# Nanobody mutations against a DUF2508 domain-containing protein

A tryptophan, flanked along its helix by lysines, is the most distinctive residue of this binding site. The target is a DUF2508 domain-containing protein from Eubacteriaceae, possibly a single domain of it, and the binder is a 122-residue nanobody. All structures and effects on binding described here come from computation, with no experiment behind them.

Target sequence: MKMTEYIQESNGIENRKKQWKEVLKTISKKTAEQLERERIRQEEKDFVQLINQAKEDWKNAQIYFEEVTDPDLIELAIYQMEAAKVFYMYLLKEAKRKGISA

Starting nanobody: QVQLVESGGGSVQPGESLRLSCQASGRISDFLAVAWYRQAPGKQRELVARITSKGRIEYGDSAWGRFTISRDNTRNTVYLQMTSLNVEDTAVYYCNGLLDLDSLDDPAFDYWGRGTQVTVSS

Numbering runs sequentially along each chain and follows no antibody scheme. The tryptophan is target W58, on a mostly helical surface that mixes the hydrophobic F65, I74, I78 and M81 with polar and charged residues such as Q62, E66 and K85. All three nanobody CDRs touch this surface. Each mutant carries one mutation in the nanobody, made on the running best and compared with it.

## L to V at position 32

With L to V at position 32, the modelled interaction gets weaker. The CDR1 leucine rests against target Q62, F65, E66 and M81, whereas the valine mutant has no reliably predicted pose. Valine is a carbon shorter and may not span these four residues.

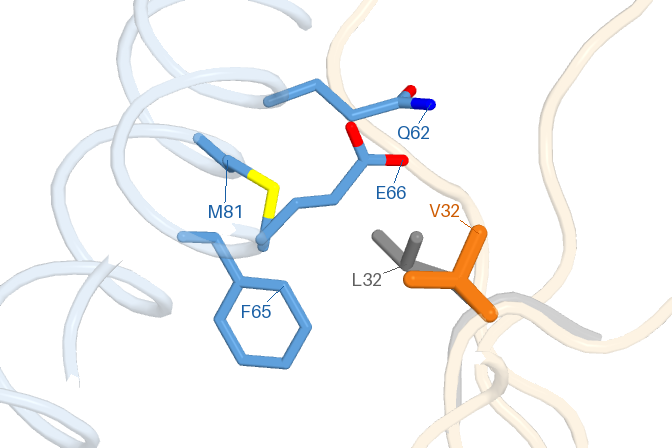
L to V at position 32, overlaid on the earlier pose near target Q62, F65, E66 and M81, with the old side chain gray, the new one orange and target residues blue. These views use one predicted model apiece and draw its polar contacts as dashes; the text counts only contacts that most of the models share.

## A to G at position 108

A to G at position 108 weakens the modelled interaction. The CDR3 alanine hydrogen-bonds to target K85 through its backbone, and with glycine the placement of the nanobody is uncertain. Glycine keeps the same backbone groups, so the cost may come from added flexibility.

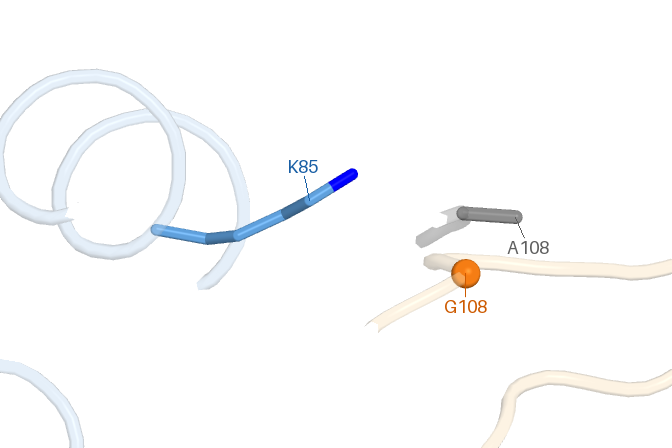
A to G at position 108, with target K85.

## P to I at position 107

The modelled interaction is weaker after P to I at position 107. The proline only grazes target K85 and M89, and no dependable pose emerges for isoleucine. Such light contact explains little, but the proline ring may restrain CDR3 beside the neighbouring backbone bonds to target K85.

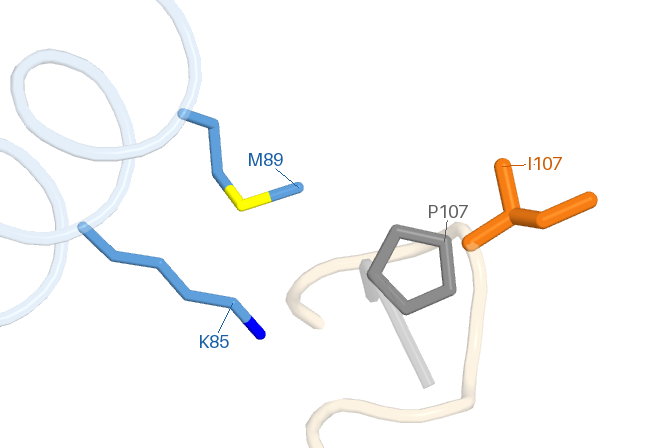
P to I at position 107, with target K85 and M89.

## L to T at position 101

L to T at position 101 gives a weaker modelled interaction. This CDR3 leucine lies against target W58 and K59 while its backbone hydrogen-bonds to target Q62. The mutant cannot be placed with confidence. Short, polar threonine probably offers too little surface to cover the tryptophan.

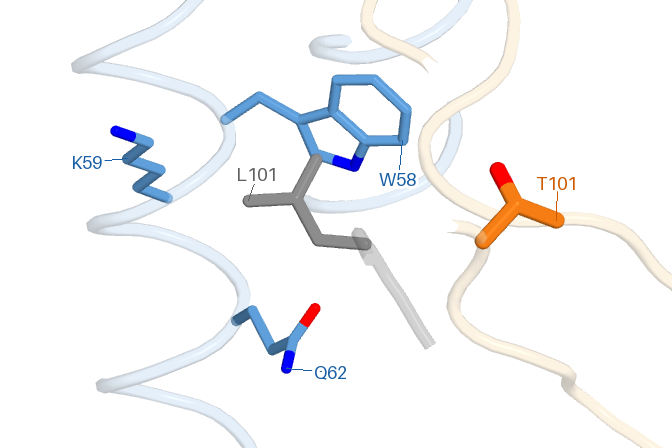
L to T at position 101, overlaid on the earlier pose near target W58, K59 and Q62.

## L to P at position 104

Under L to P at position 104, the modelled interaction weakens. The leucine gives CDR3 another contact with target W58, and the proline mutant's pose is unresolved. Proline removes a backbone NH and restricts the chain, so a change in loop shape could matter as much as the side chain.

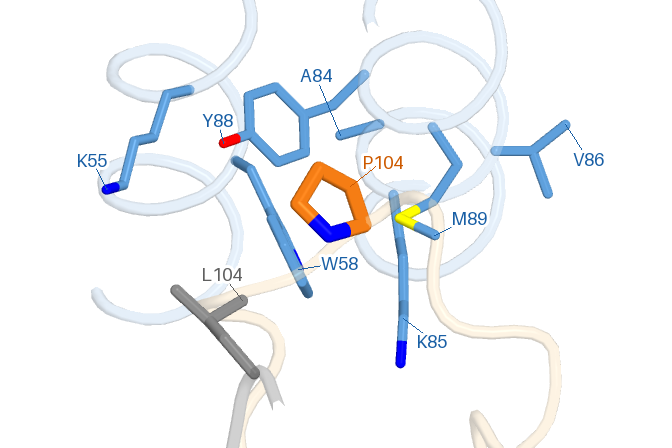
L to P at position 104, overlaid on the earlier pose near target residues including K55, W58, K85 and Y88.

## L to G at position 101

L to G at position 101 leaves the modelled interaction weaker, with no trustworthy pose. Glycine could in principle keep the backbone bond to target Q62, but it has no side chain to lay against target W58 and K59. Together with threonine, it suggests that this position needs bulk.

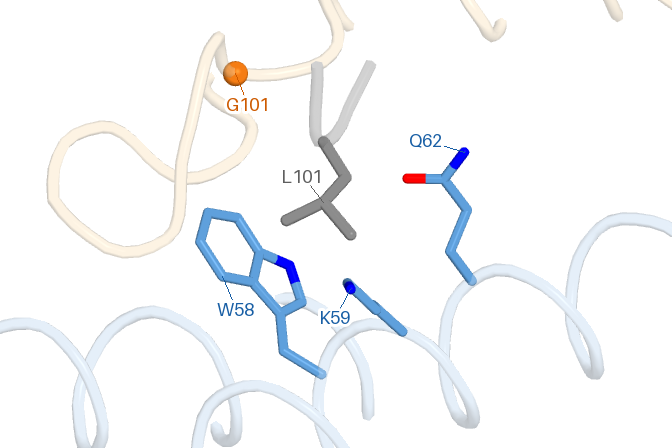
L to G at position 101, overlaid on the earlier pose near target W58, K59 and Q62.

## L to P at position 32

A weaker modelled interaction follows L to P at position 32. The leucine's fit against target Q62, F65, E66 and M81 gives way to an uncertain placement. Like valine, proline has less reach, and it may also bend CDR1.

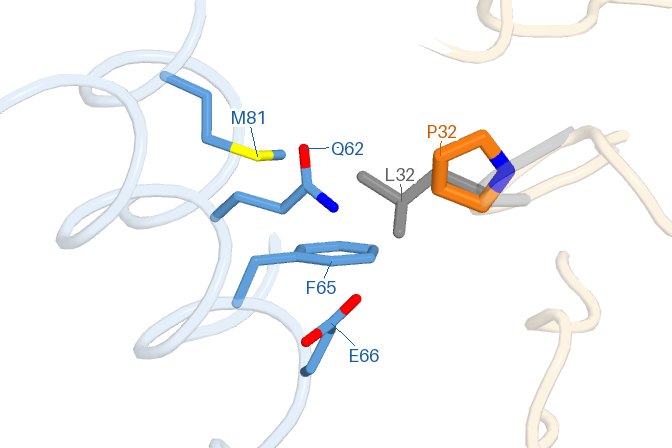
L to P at position 32, overlaid on the earlier pose near target Q62, F65, E66 and M81.

## L to Y at position 101

With L to Y at position 101, the modelled interaction gets stronger, and this mutant becomes the running best. Tyrosine keeps the leucine's packing against target W58 and K59 and the backbone bond to target Q62, and it also reaches target K55. A broad aromatic ring plausibly suits a tryptophan surrounded by the long carbon chains of lysines. In CDR2, nanobody R56 trades a hydrogen bond to the backbone of target E66 for one to that of F65.

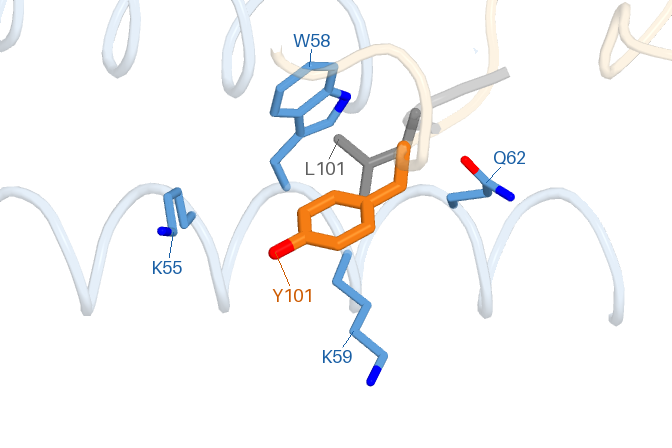
L to Y at position 101, with target K55, W58, K59 and Q62.

## L to N at position 32

L to N at position 32 makes the modelled interaction much weaker, and the pose is no longer well defined. Asparagine resembles leucine in shape but puts a polar amide where leucine meets target F65 and M81. The position seems to need hydrophobic character as well as length.

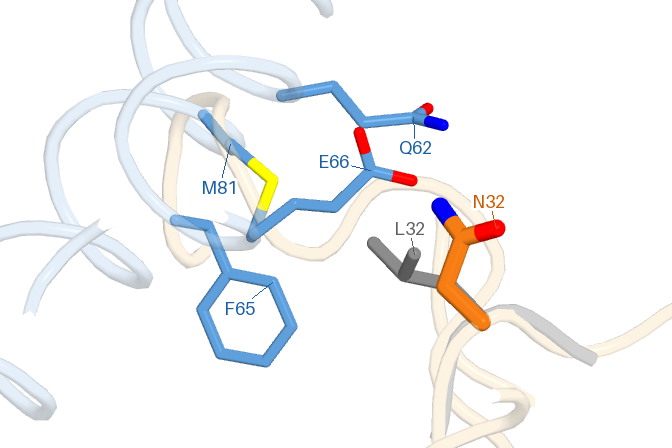
L to N at position 32, overlaid on the earlier pose near target Q62, F65, E66 and M81.

## R to Y at position 56

The modelled interaction gets weaker with R to Y at position 56. In the running best, the arginine hydrogen-bonds to the backbone of target F65 and V68. Tyrosine instead bonds to the backbone of target T69 and leans on target I74. These new contacts apparently do not compensate, perhaps because arginine's several donors better serve the carbonyls where the target helix turns into a loop.

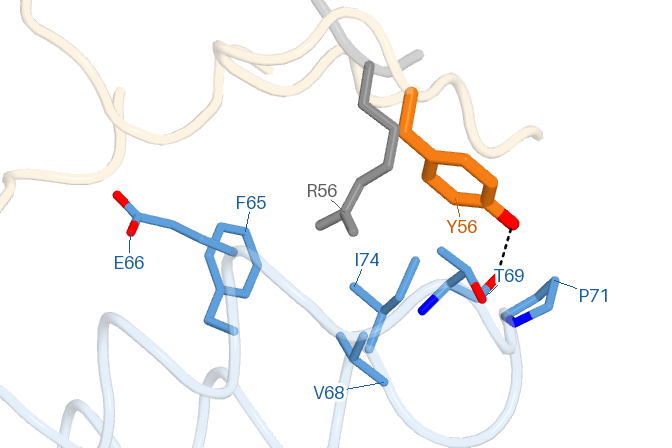
R to Y at position 56, with target F65, E66, V68, T69, P71 and I74.

## R to F at position 50

R to F at position 50 sharply weakens the modelled interaction. The CDR2 arginine sits against target I78, and the phenylalanine mutant finds no convincing pose. A hydrophobic ring looks reasonable beside isoleucine, so the contact alone does not explain the loss. Arginine's flexibility or charge may matter.

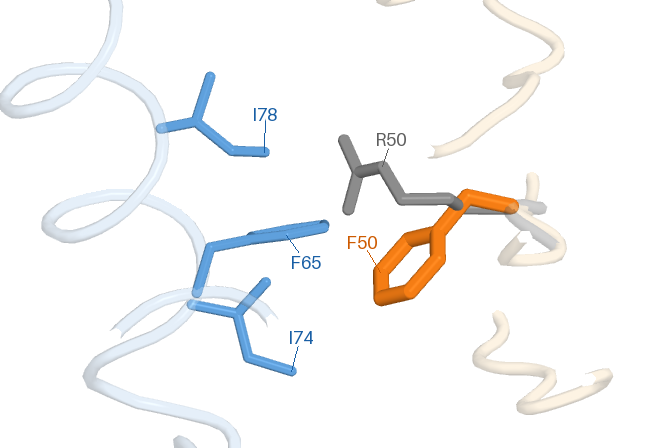
R to F at position 50, overlaid on the earlier pose near target F65, I74 and I78.

## E to D at position 58

E to D at position 58 strengthens the modelled interaction and joins Y101 in the running best. Both glutamate and aspartate at this CDR2 position touch target I74, so the contacts do not account for the gain. The shorter side chain keeps its charge and may simply be easier to accommodate.

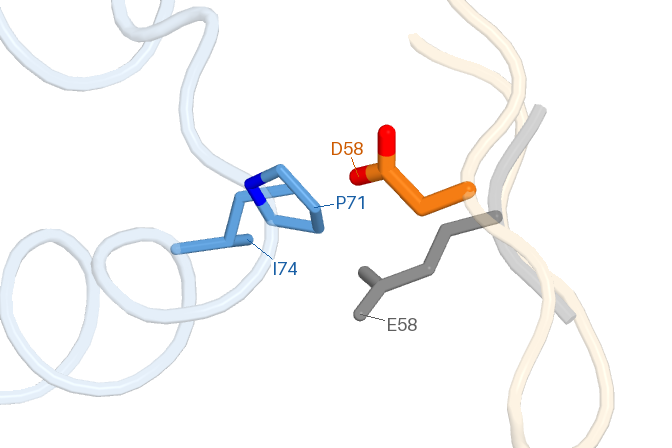
E to D at position 58, with target P71 and I74.

## F to P at position 109

After F to P at position 109, the modelled interaction is stronger, and the running best now carries Y101, D58 and P109. The phenylalanine lies against target I78, M81 and E82. Proline sits elsewhere, touching target M89 and hydrogen-bonding to target K85 through its backbone.

Nanobody L98, which starts out against target F65, takes over the patch that phenylalanine leaves. Meanwhile, nanobody L104 loses its contact with target W58, and nanobody D106 loses its backbone bond to target K85. The gain therefore seems to come from a rearranged CDR3, possibly stiffened by the proline.

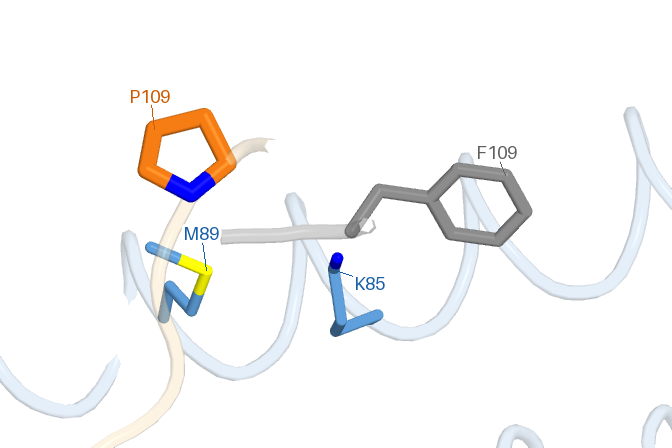
F to P at position 109, with the old binder overlaid on the new pose near target K85 and M89.

## L to V at position 32, revisited

On this running best, L to V at position 32 makes the modelled interaction far weaker. Leucine still meets target Q62, F65, E66 and M81, and valine again yields no reliable pose. The mutations in the other loops do not appear to relieve the need for leucine's reach.

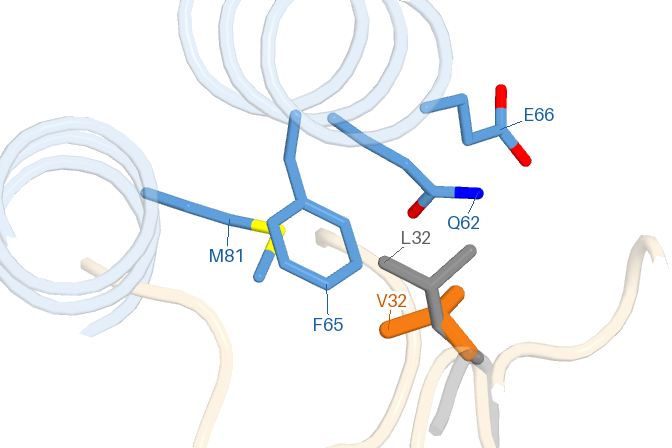
L to V at position 32, overlaid on the preceding design's pose near target Q62, F65, E66 and M81.

## D to S at position 105

The modelled interaction becomes much weaker with D to S at position 105, and the nanobody's placement is in doubt. The aspartate has no lasting contact with the target, so contacts offer no explanation. It may support the shape of CDR3, or its charge may complement the target's lysines from a distance.

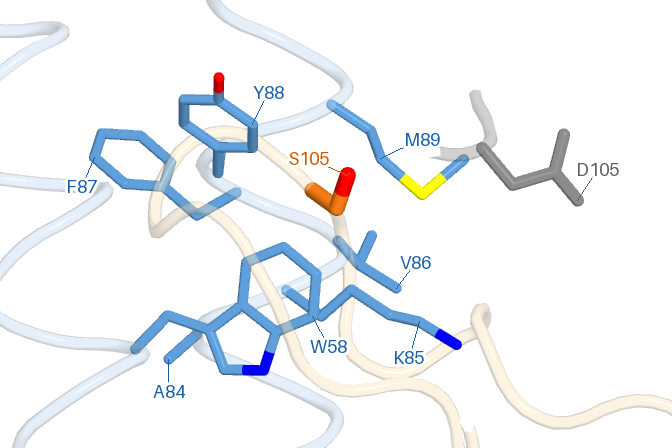
D to S at position 105, overlaid on the earlier pose near target residues including W58, K85, Y88 and M89.

## L to V at position 104

L to V at position 104 brings a far weaker modelled interaction, without a settled pose. In the running best this leucine no longer touches the target consistently, so lost packing is an unlikely cause. Valine, like proline, narrows the backbone's options and may disturb the loop.

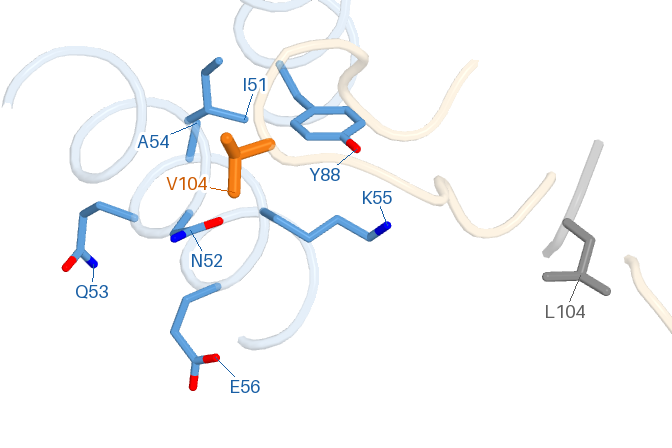
L to V at position 104, overlaid on the earlier pose near target residues including I51, N52, K55 and Y88.

## L to W at position 98

With L to W at position 98, the modelled interaction weakens greatly. The leucine now fills the space against target I78, M81 and E82, and the tryptophan mutant cannot be positioned reliably. Its rigid double ring is probably too large for that space.

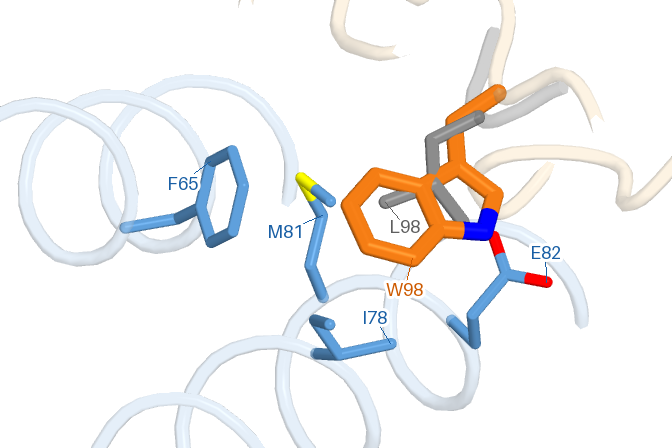
L to W at position 98, overlaid on the earlier pose near target F65, I78, M81 and E82.

## L to I at position 98

L to I at position 98 makes the modelled interaction much weaker too, with an uncertain pose. Isoleucine matches leucine in size and hydrophobicity but branches closer to the backbone. The fit against target I78, M81 and E82 thus seems to depend on shape as well as volume.

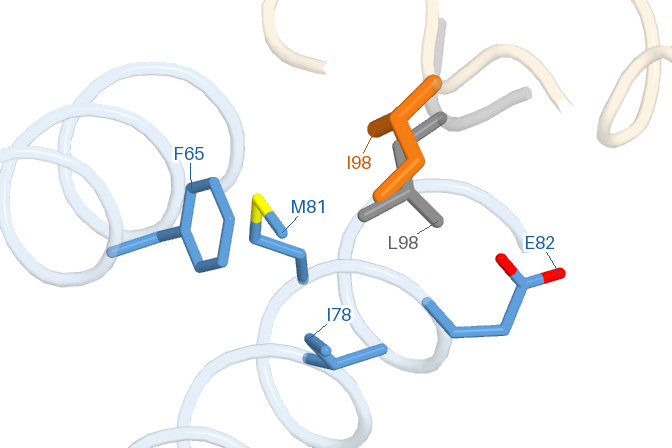
L to I at position 98, with target F65, I78, M81 and E82.

## The final design

The best design overall combines E to D at position 58, L to Y at position 101 and F to P at position 109. Its modelled interaction is far stronger than that of the starting nanobody, and its interface is predicted with confidence.

Final nanobody: QVQLVESGGGSVQPGESLRLSCQASGRISDFLAVAWYRQAPGKQRELVARITSKGRIDYGDSAWGRFTISRDNTRNTVYLQMTSLNVEDTAVYYCNGLLDYDSLDDPAPDYWGRGTQVTVSS

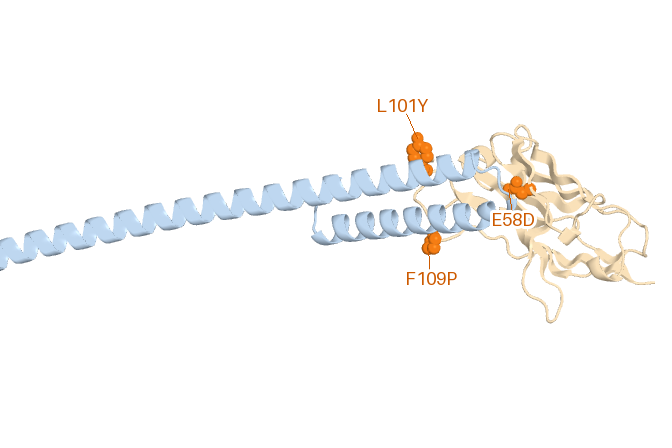
The whole final complex, with the target pale blue, the binder pale orange and side chains that differ from the start as orange spheres.

## What this target wants from a binder

The predictions favor leucines over the hydrophobic middle of the site. Nanobody L32 covers target Q62, F65, E66 and M81, with A33 and T52 also against target F65, while nanobody L98 covers target I78, M81 and E82. Shorter or polar residues at 32 are disfavored, as are bulkier or differently branched ones at 98.

Around target W58, the predictions favor a large aromatic side chain at 101, where tyrosine does better than leucine, and threonine and glycine do worse. Nanobody L99 adds packing against the tryptophan, and nanobody D100 hydrogen-bonds to target Q62. At target K85 and M89, the preferred arrangement is nanobody P107, A108 and P109, a probably rigid stretch that offers backbone hydrogen bonds to the lysine.

In CDR2, the modelled interface pairs nanobody K54 with target E66 in a salt bridge and nanobody R56 with the backbone of target F65. Arginine is preferred to the aromatics tried at 50 and 56, and aspartate to glutamate at 58. Finally, the predictions favor keeping nanobody L104 and D105, whose replacement is costly even when they make no steady contact with the target.